Mutating a Minibinder Against a Caenorhabditis PDZ Protein

The target is a PDZ domain-containing protein from Caenorhabditis, possibly just one domain of it. Its site combines a loop, a strand and a helix rich in positive charge.

Target sequence: MSAEVCRTDEDKTLAEDDQNDSNSGNMDQRFERITVPIQMIKGKRFGLGIMLVHQRIIVCKVDDESLVSGILKVGDQITQINGDTVTDKEKCRKLLISNLHKKGKADVSLIRPKTNDAICTIMEEIQLNKKPSIMKEDLKK

Starting binder, 63 residues: QSLFKFYSKKELKKLVKKYPRKIMDRLGLYDDEYEEETDEERQKFFMSFPEDDLNLIINYALN

Initially, binder residues 27 to 32 form backbone hydrogen bonds along target Phe46 to Ile50, while later binder helices rest against the target helix spanning Lys89 to Lys102. Every structure here is predicted, and each verdict on binding comes from scoring that model, with nothing measured. Each round mutates the parent sequence, the best binder so far.

1. What follows from E33D+D53E, given that Glu33 forms a salt bridge with target Lys89, and Asp53 with target Lys102? Result: The modelled interaction gets stronger, and this becomes the parent sequence. Both bridges persist, Asp33 adds target Lys131, Glu53 hydrogen-bonds to target Ser98, and binder Glu37 pairs with target Arg93. Adjusted lengths may position the acids better, though neither mutation is tested alone.

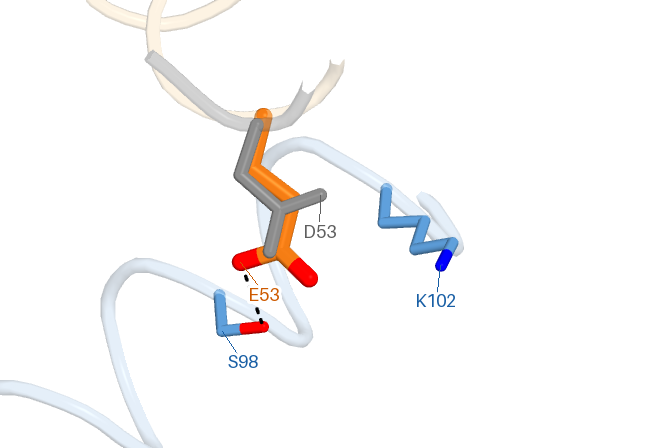
D53E beside target Ser98 and Lys102, with the old side chain gray, the new one orange and target residues blue. Dashes in these pictures mark polar contacts in a single prediction; the discussion ignores those that don't recur across predictions.

2. Gln1 grazes target Lys42, and Glu35 lies near the like charge of target Glu137. How does Q1Y+E35I fare in these loops? Result: It is inferior by the score. Neither new residue holds a contact, and binder Asp31 and Asp33 lose their salt bridges, which may outweigh any relief from repulsion.

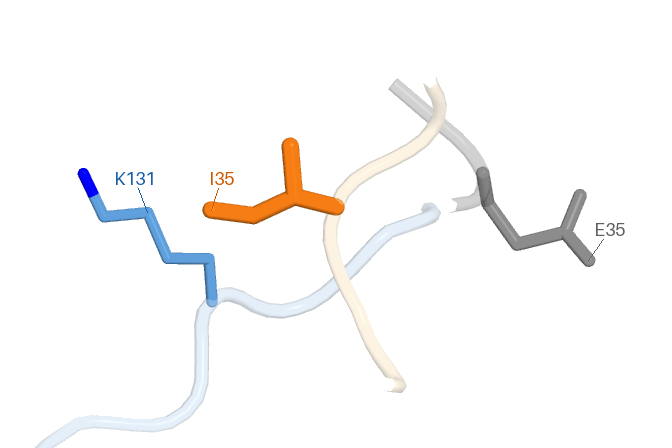
E35I near target Lys131, with the old binder overlaid on the new pose.

3. Strand residue Tyr30 hydrogen-bonds to target Arg45, while helical Phe45 lies against target Glu90, Arg93, Lys94 and Ile97. What does Y30W+F45Y do? Result: The score is essentially unchanged, and the parent sequence stays. Trp30 trades the Arg45 bond for broad packing, while Tyr45 leaves Arg93 and bonds to the Lys94 backbone. Gains and losses may cancel.

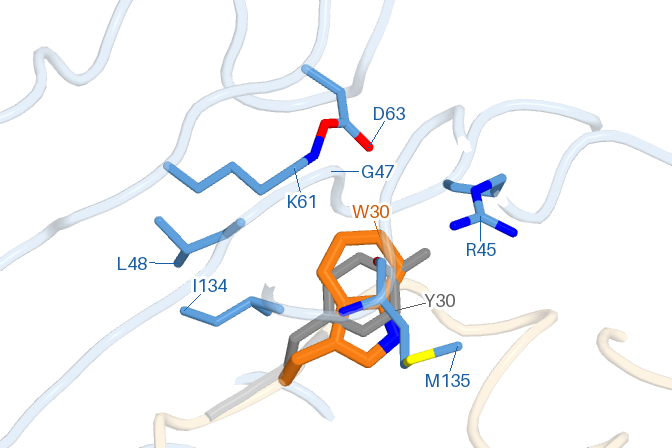
Y30W among target Arg45, Asp63, Ile134 and Met135.

4. What about R26T+E35P+E53D, where Arg26 brushes target Arg45, Glu35 neighbours target Glu137, and Glu53 engages target Ser98 and Lys102? Result: The modelled interaction weakens. Asp53 keeps both partners, but binder Asp32 loses target Met51 and Lys89, and Asp33 loses target Lys131, as each finds other contacts. Proline's rigid backbone may rearrange this loop.

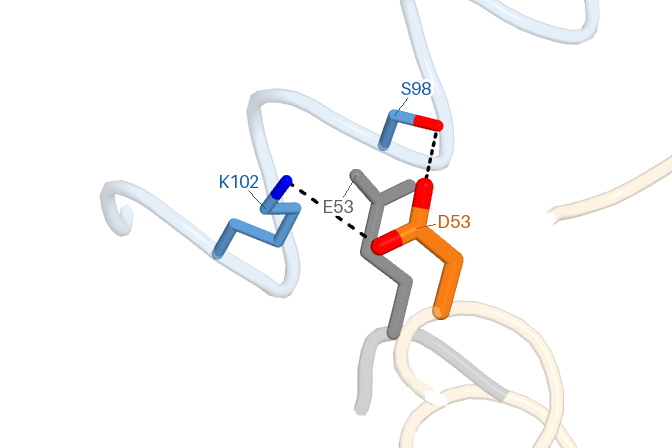
E53D with target Ser98 and Lys102.

5. Strand residue Asp31 touches target Lys89 and bridges to Arg93, and helical Ile57 rests on target Ile97 and His101. How does D31E+I57E compare? Result: It is far inferior by the score, and no reliable bound arrangement emerges. Placing a charge against hydrophobic Ile97 is a plausible cause, though Glu31 may contribute.

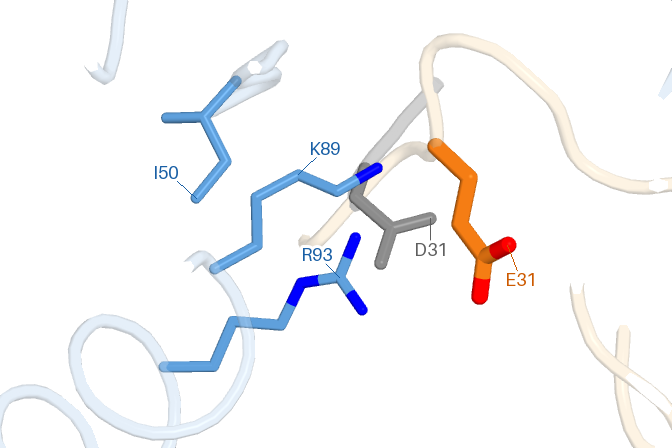
D31E with target Ile50, Lys89 and Arg93.

6. What happens with S2G+I57M, which changes the same Ile57 along with Ser2, a residue skimming target Lys42? Result: The modelled interaction gets weaker. Gly2 has no lasting partner, and Met57 still meets target Ile97 and His101. The contacts leave this decline unexplained.

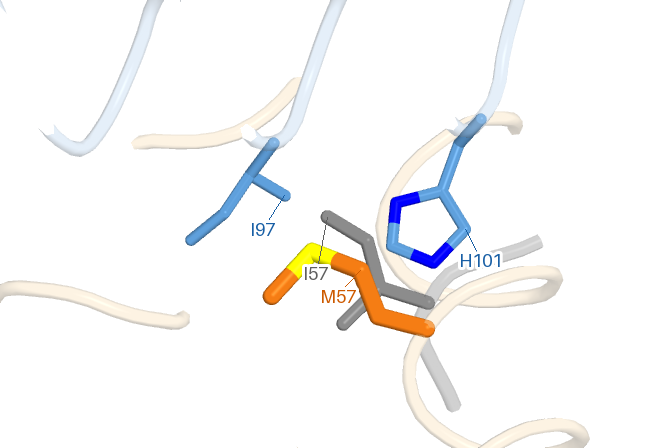
I57M against target Ile97 and His101.

7. In the binder's second helix, Met24 leans on target Arg93 and Arg26 just reaches target Arg45. What comes of M24Q+R26N? Result: Superior by the score, it becomes the parent sequence. Gln24 hydrogen-bonds to Arg93, while Asn26 remains peripheral. An amide may suit arginine better than methionine does, and removing a positive charge near Arg45 could also help.

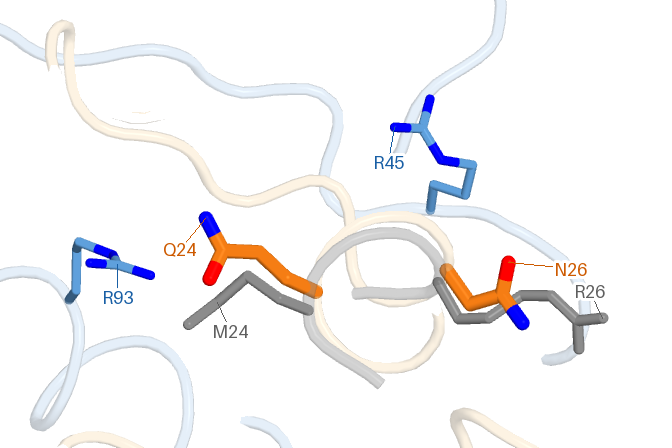
M24Q+R26N near target Arg45 and Arg93.

8. Leu27 shares a backbone bond with target Phe46, Phe49 covers target Lys94 and Ile97, and Glu53 holds target Ser98 and Lys102. Where does L27E+F49Y+E53A lead? Result: The modelled interaction is much weaker, and the binder cannot be placed with confidence. Making hydrophobic residues more polar while removing an acid could disturb several patches, but the effects cannot be separated.

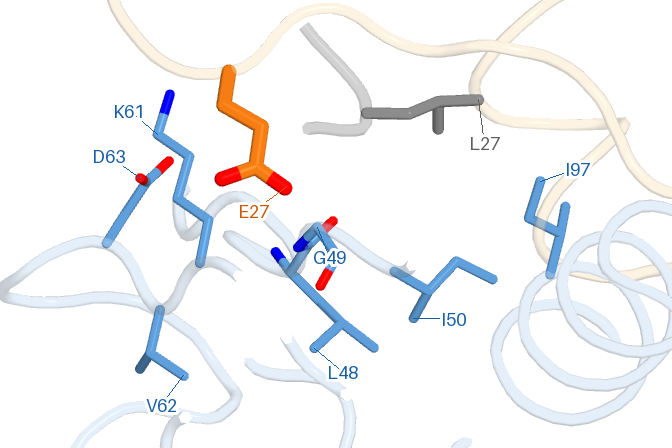
L27E overlaid on the earlier pose, with target Leu48, Ile50, Asp63 and Ile97.

9. Strand residue Leu29 nestles among target Phe46, Leu48, Arg93, Leu96 and Ile97, while Asp33 and Glu53 pair with target lysines. What does L29A+D33I+E53D bring? Result: By the score, it is far inferior. Ala29 reaches only Ile97, Ile33 loses the salt bridges, and Asp53 drops target Ser98. The binder shifts and sheds backbone bonds, suggesting that leucine anchors the strand, although it is not changed alone.

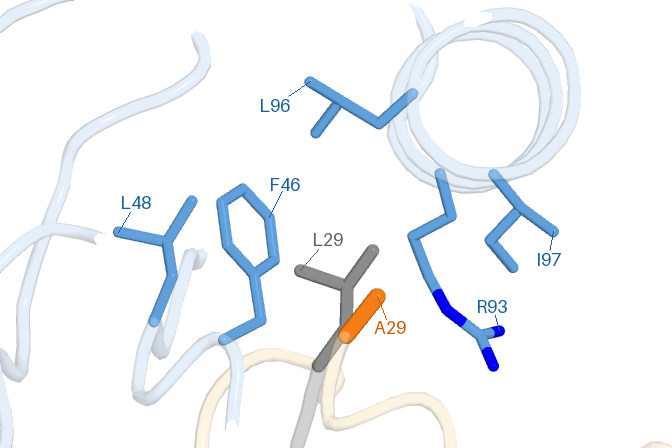
L29A among target Phe46, Leu48, Arg93, Leu96 and Ile97.

10. Gly28 bonds to the backbone of target Gly47 and Leu48, Glu36 touches target Lys131, and Glu53 bridges to target Lys102. How does G28W+E36Y+E53Q perform? Result: The modelled interaction weakens sharply. Both aromatics add packing, but Trp28 loses the Leu48 bond and neutral Gln53 loses Lys102. Extra bulk apparently cannot replace backbone pairing and charge matching.

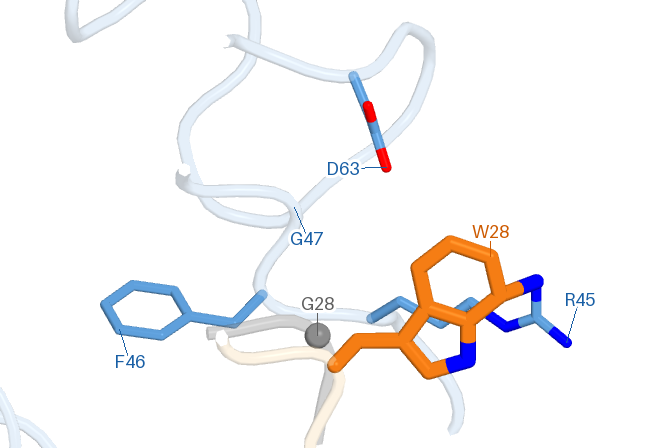
G28W beside target Arg45, Phe46, Gly47 and Asp63.

11. What is the effect of D25S+E37T, when Asp25's backbone bonds to target Arg45 and Glu37 pairs with target Arg93? Result: The variant is inferior by the score. Ser25 keeps its bond, but Thr37 disengages and binder Gln24 also loses Arg93. Leaving that arginine with fewer partners is the likely cost.

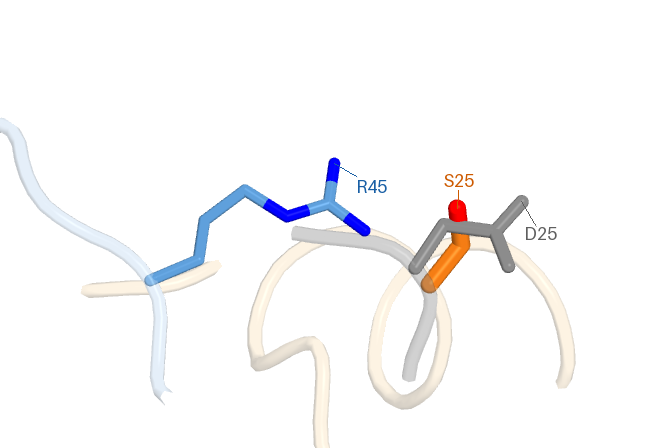
D25S next to target Arg45.

12. Gln24 hydrogen-bonds to target Arg93, and Glu53 to target Ser98. What if Q24M+E53D restores the starting residues? Result: A weaker modelled interaction follows. Both hydrogen bonds vanish, although Met24 touches Arg93 and Asp53 still bridges to target Lys102. This suggests that at least one of those bonds matters.

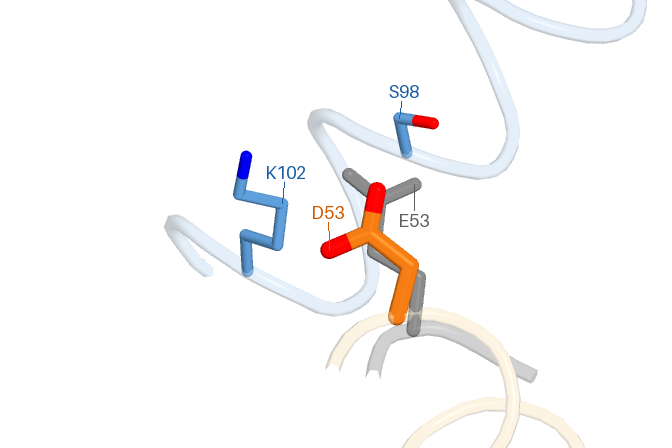
E53D alongside target Ser98 and Lys102.

13. Binder Gln1 and Lys44 have no stable partners, while Asp31 touches target Lys89 and bridges to Arg93. How does Q1S+D31L+K44R turn out? Result: The modelled interaction gets stronger, and all three mutations enter the parent sequence. Leu31 gives up the bridge but fits against target Ile50, Lys89, Glu90 and Arg93. Long charged side chains have nonpolar stems that leucine can cover. Binder Ser1 and Arg44 stay unengaged, so this packing is a likely but unproven explanation.

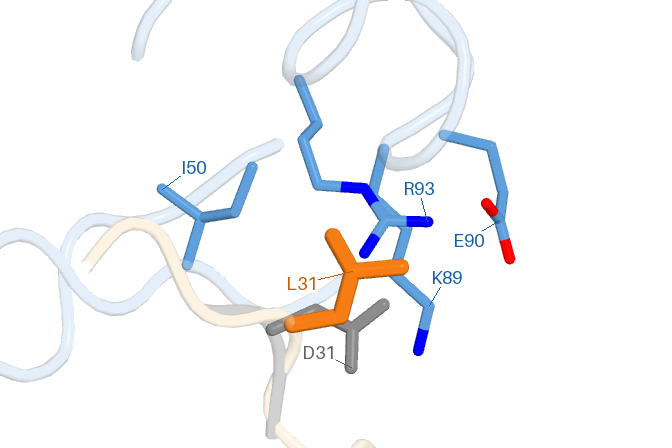
D31L among target Ile50, Lys89, Glu90 and Arg93.

14. What does Y30W+Y34N yield, with Tyr30 bonded to target Arg45 and loop residue Tyr34 resting on target Ser133? Result: It proves inferior by the score. Trp30 keeps the backbone pairing but loses the Arg45 bond, and Asn34 makes no steady contact. Since Trp30 is tolerated in round 3, albeit in different company, suspicion falls on losing Tyr34.

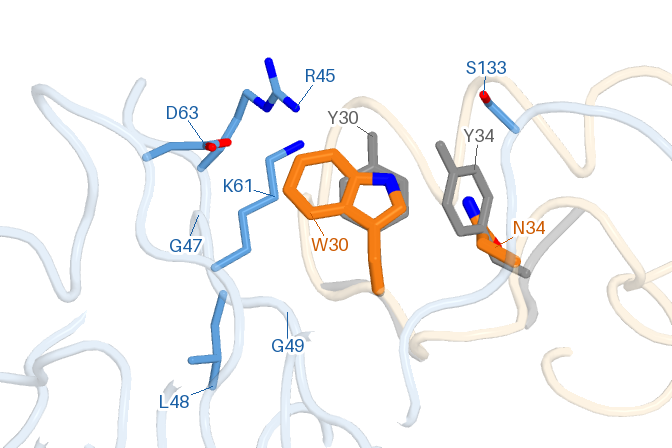
Y30W+Y34N with target Arg45, Leu48, Asp63 and Ser133.

15. Asp32 contacts target Met51 and bridges to Lys89, Glu35 skims target Ser133, and Glu53 engages target Ser98 and Lys102. What follows from D32F+E35L+E53D? Result: The modelled interaction becomes far weaker. Phe32 keeps its backbone bond to target Ile50 but swaps Met51 and Lys89 for target Cys60. Leu35 is unengaged and Asp53 loses Ser98. The missing polar contacts probably contribute.

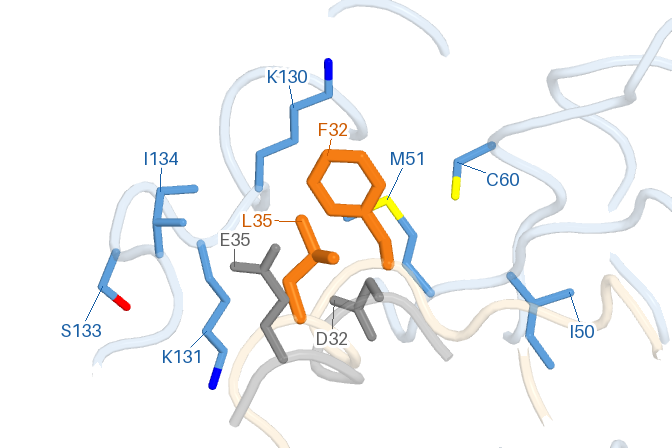
D32F+E35L near target Ile50, Met51, Cys60 and Ser133.

16. Leu31 sits between target Ile50 and the target helix, Tyr34 touches target Ser133, and Glu35 grazes it. How does L31M+Y34M+E35P compare? Result: The score marks it inferior. Met31 keeps leucine's partners, Met34 moves to target Arg93, and Pro35 meets target Ile134. The loop may be strained, but the contacts offer no clear cause.

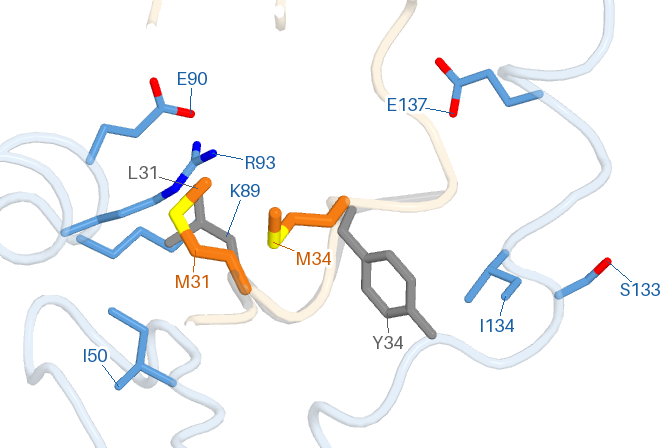
L31M+Y34M with target Ile50, Lys89, Arg93 and Ser133.

17. What happens under D25E+D33Q, where Asp25's backbone bonds to target Arg45 and Asp33 pairs with target Lys89? Result: The modelled interaction weakens. Glu25 preserves its bond, Gln33 merely brushes target Cys60, and binder Phe49 slips off target Ser98. Losing the salt bridge is the simplest interpretation.

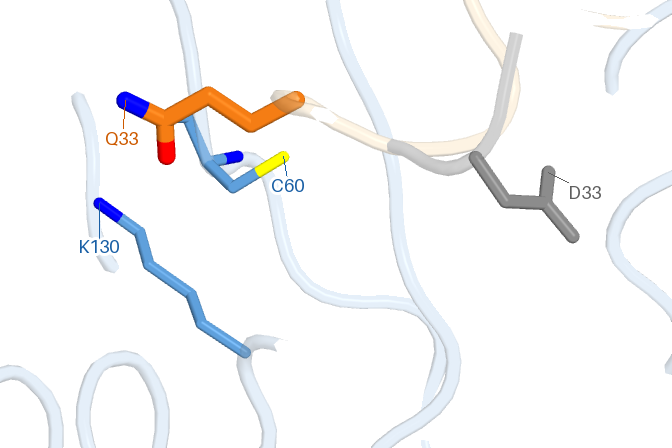
D33Q near target Cys60 and Lys130, with the old binder overlaid on the new pose.

The best design comes from round 13 and carries Q1S+M24Q+R26N+D31L+E33D+K44R+D53E. It is far superior to the start by the score, and its interface is predicted with confidence.

Final binder: SSLFKFYSKKELKKLVKKYPRKIQDNLGLYLDDYEEETDEERQRFFMSFPEDELNLIINYALN

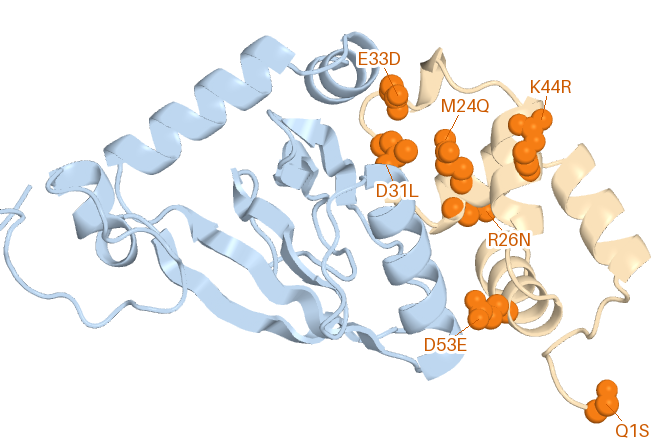
The final complex, with the target pale blue, the binder pale orange and side chains that differ from the start as orange spheres.

The predictions favor a binder whose residues 27 to 32 pair with the backbone of target Phe46 to Ile50. Within that stretch they favor a small Gly28, hydrophobic leucines at 27, 29 and 31, and an aromatic at 30. Binder Phe45, Phe49 and Ile57 supply nonpolar cover for target Ile97, while binder Leu56 and Tyr60, never varied, meet target His101.

Around this core, the models prefer acids facing the target's positive charges: Asp32 and Asp33 for Lys89, Glu37 for Arg93, and Glu53 for Lys102. Glutamate at 53 reaches target Ser98 more consistently than aspartate does. Amides at binder positions 24 and 26 are favored as a pair, and Tyr34 seems worth keeping.

Because every round combines mutations, advice on single positions remains an inference. With that limit, the predictions argue against bulk at 28, a small side chain at 29, charge at 27 or 57, proline or hydrophobic residues at 35, and neutralizing the acids at 32, 33, 37 or 53.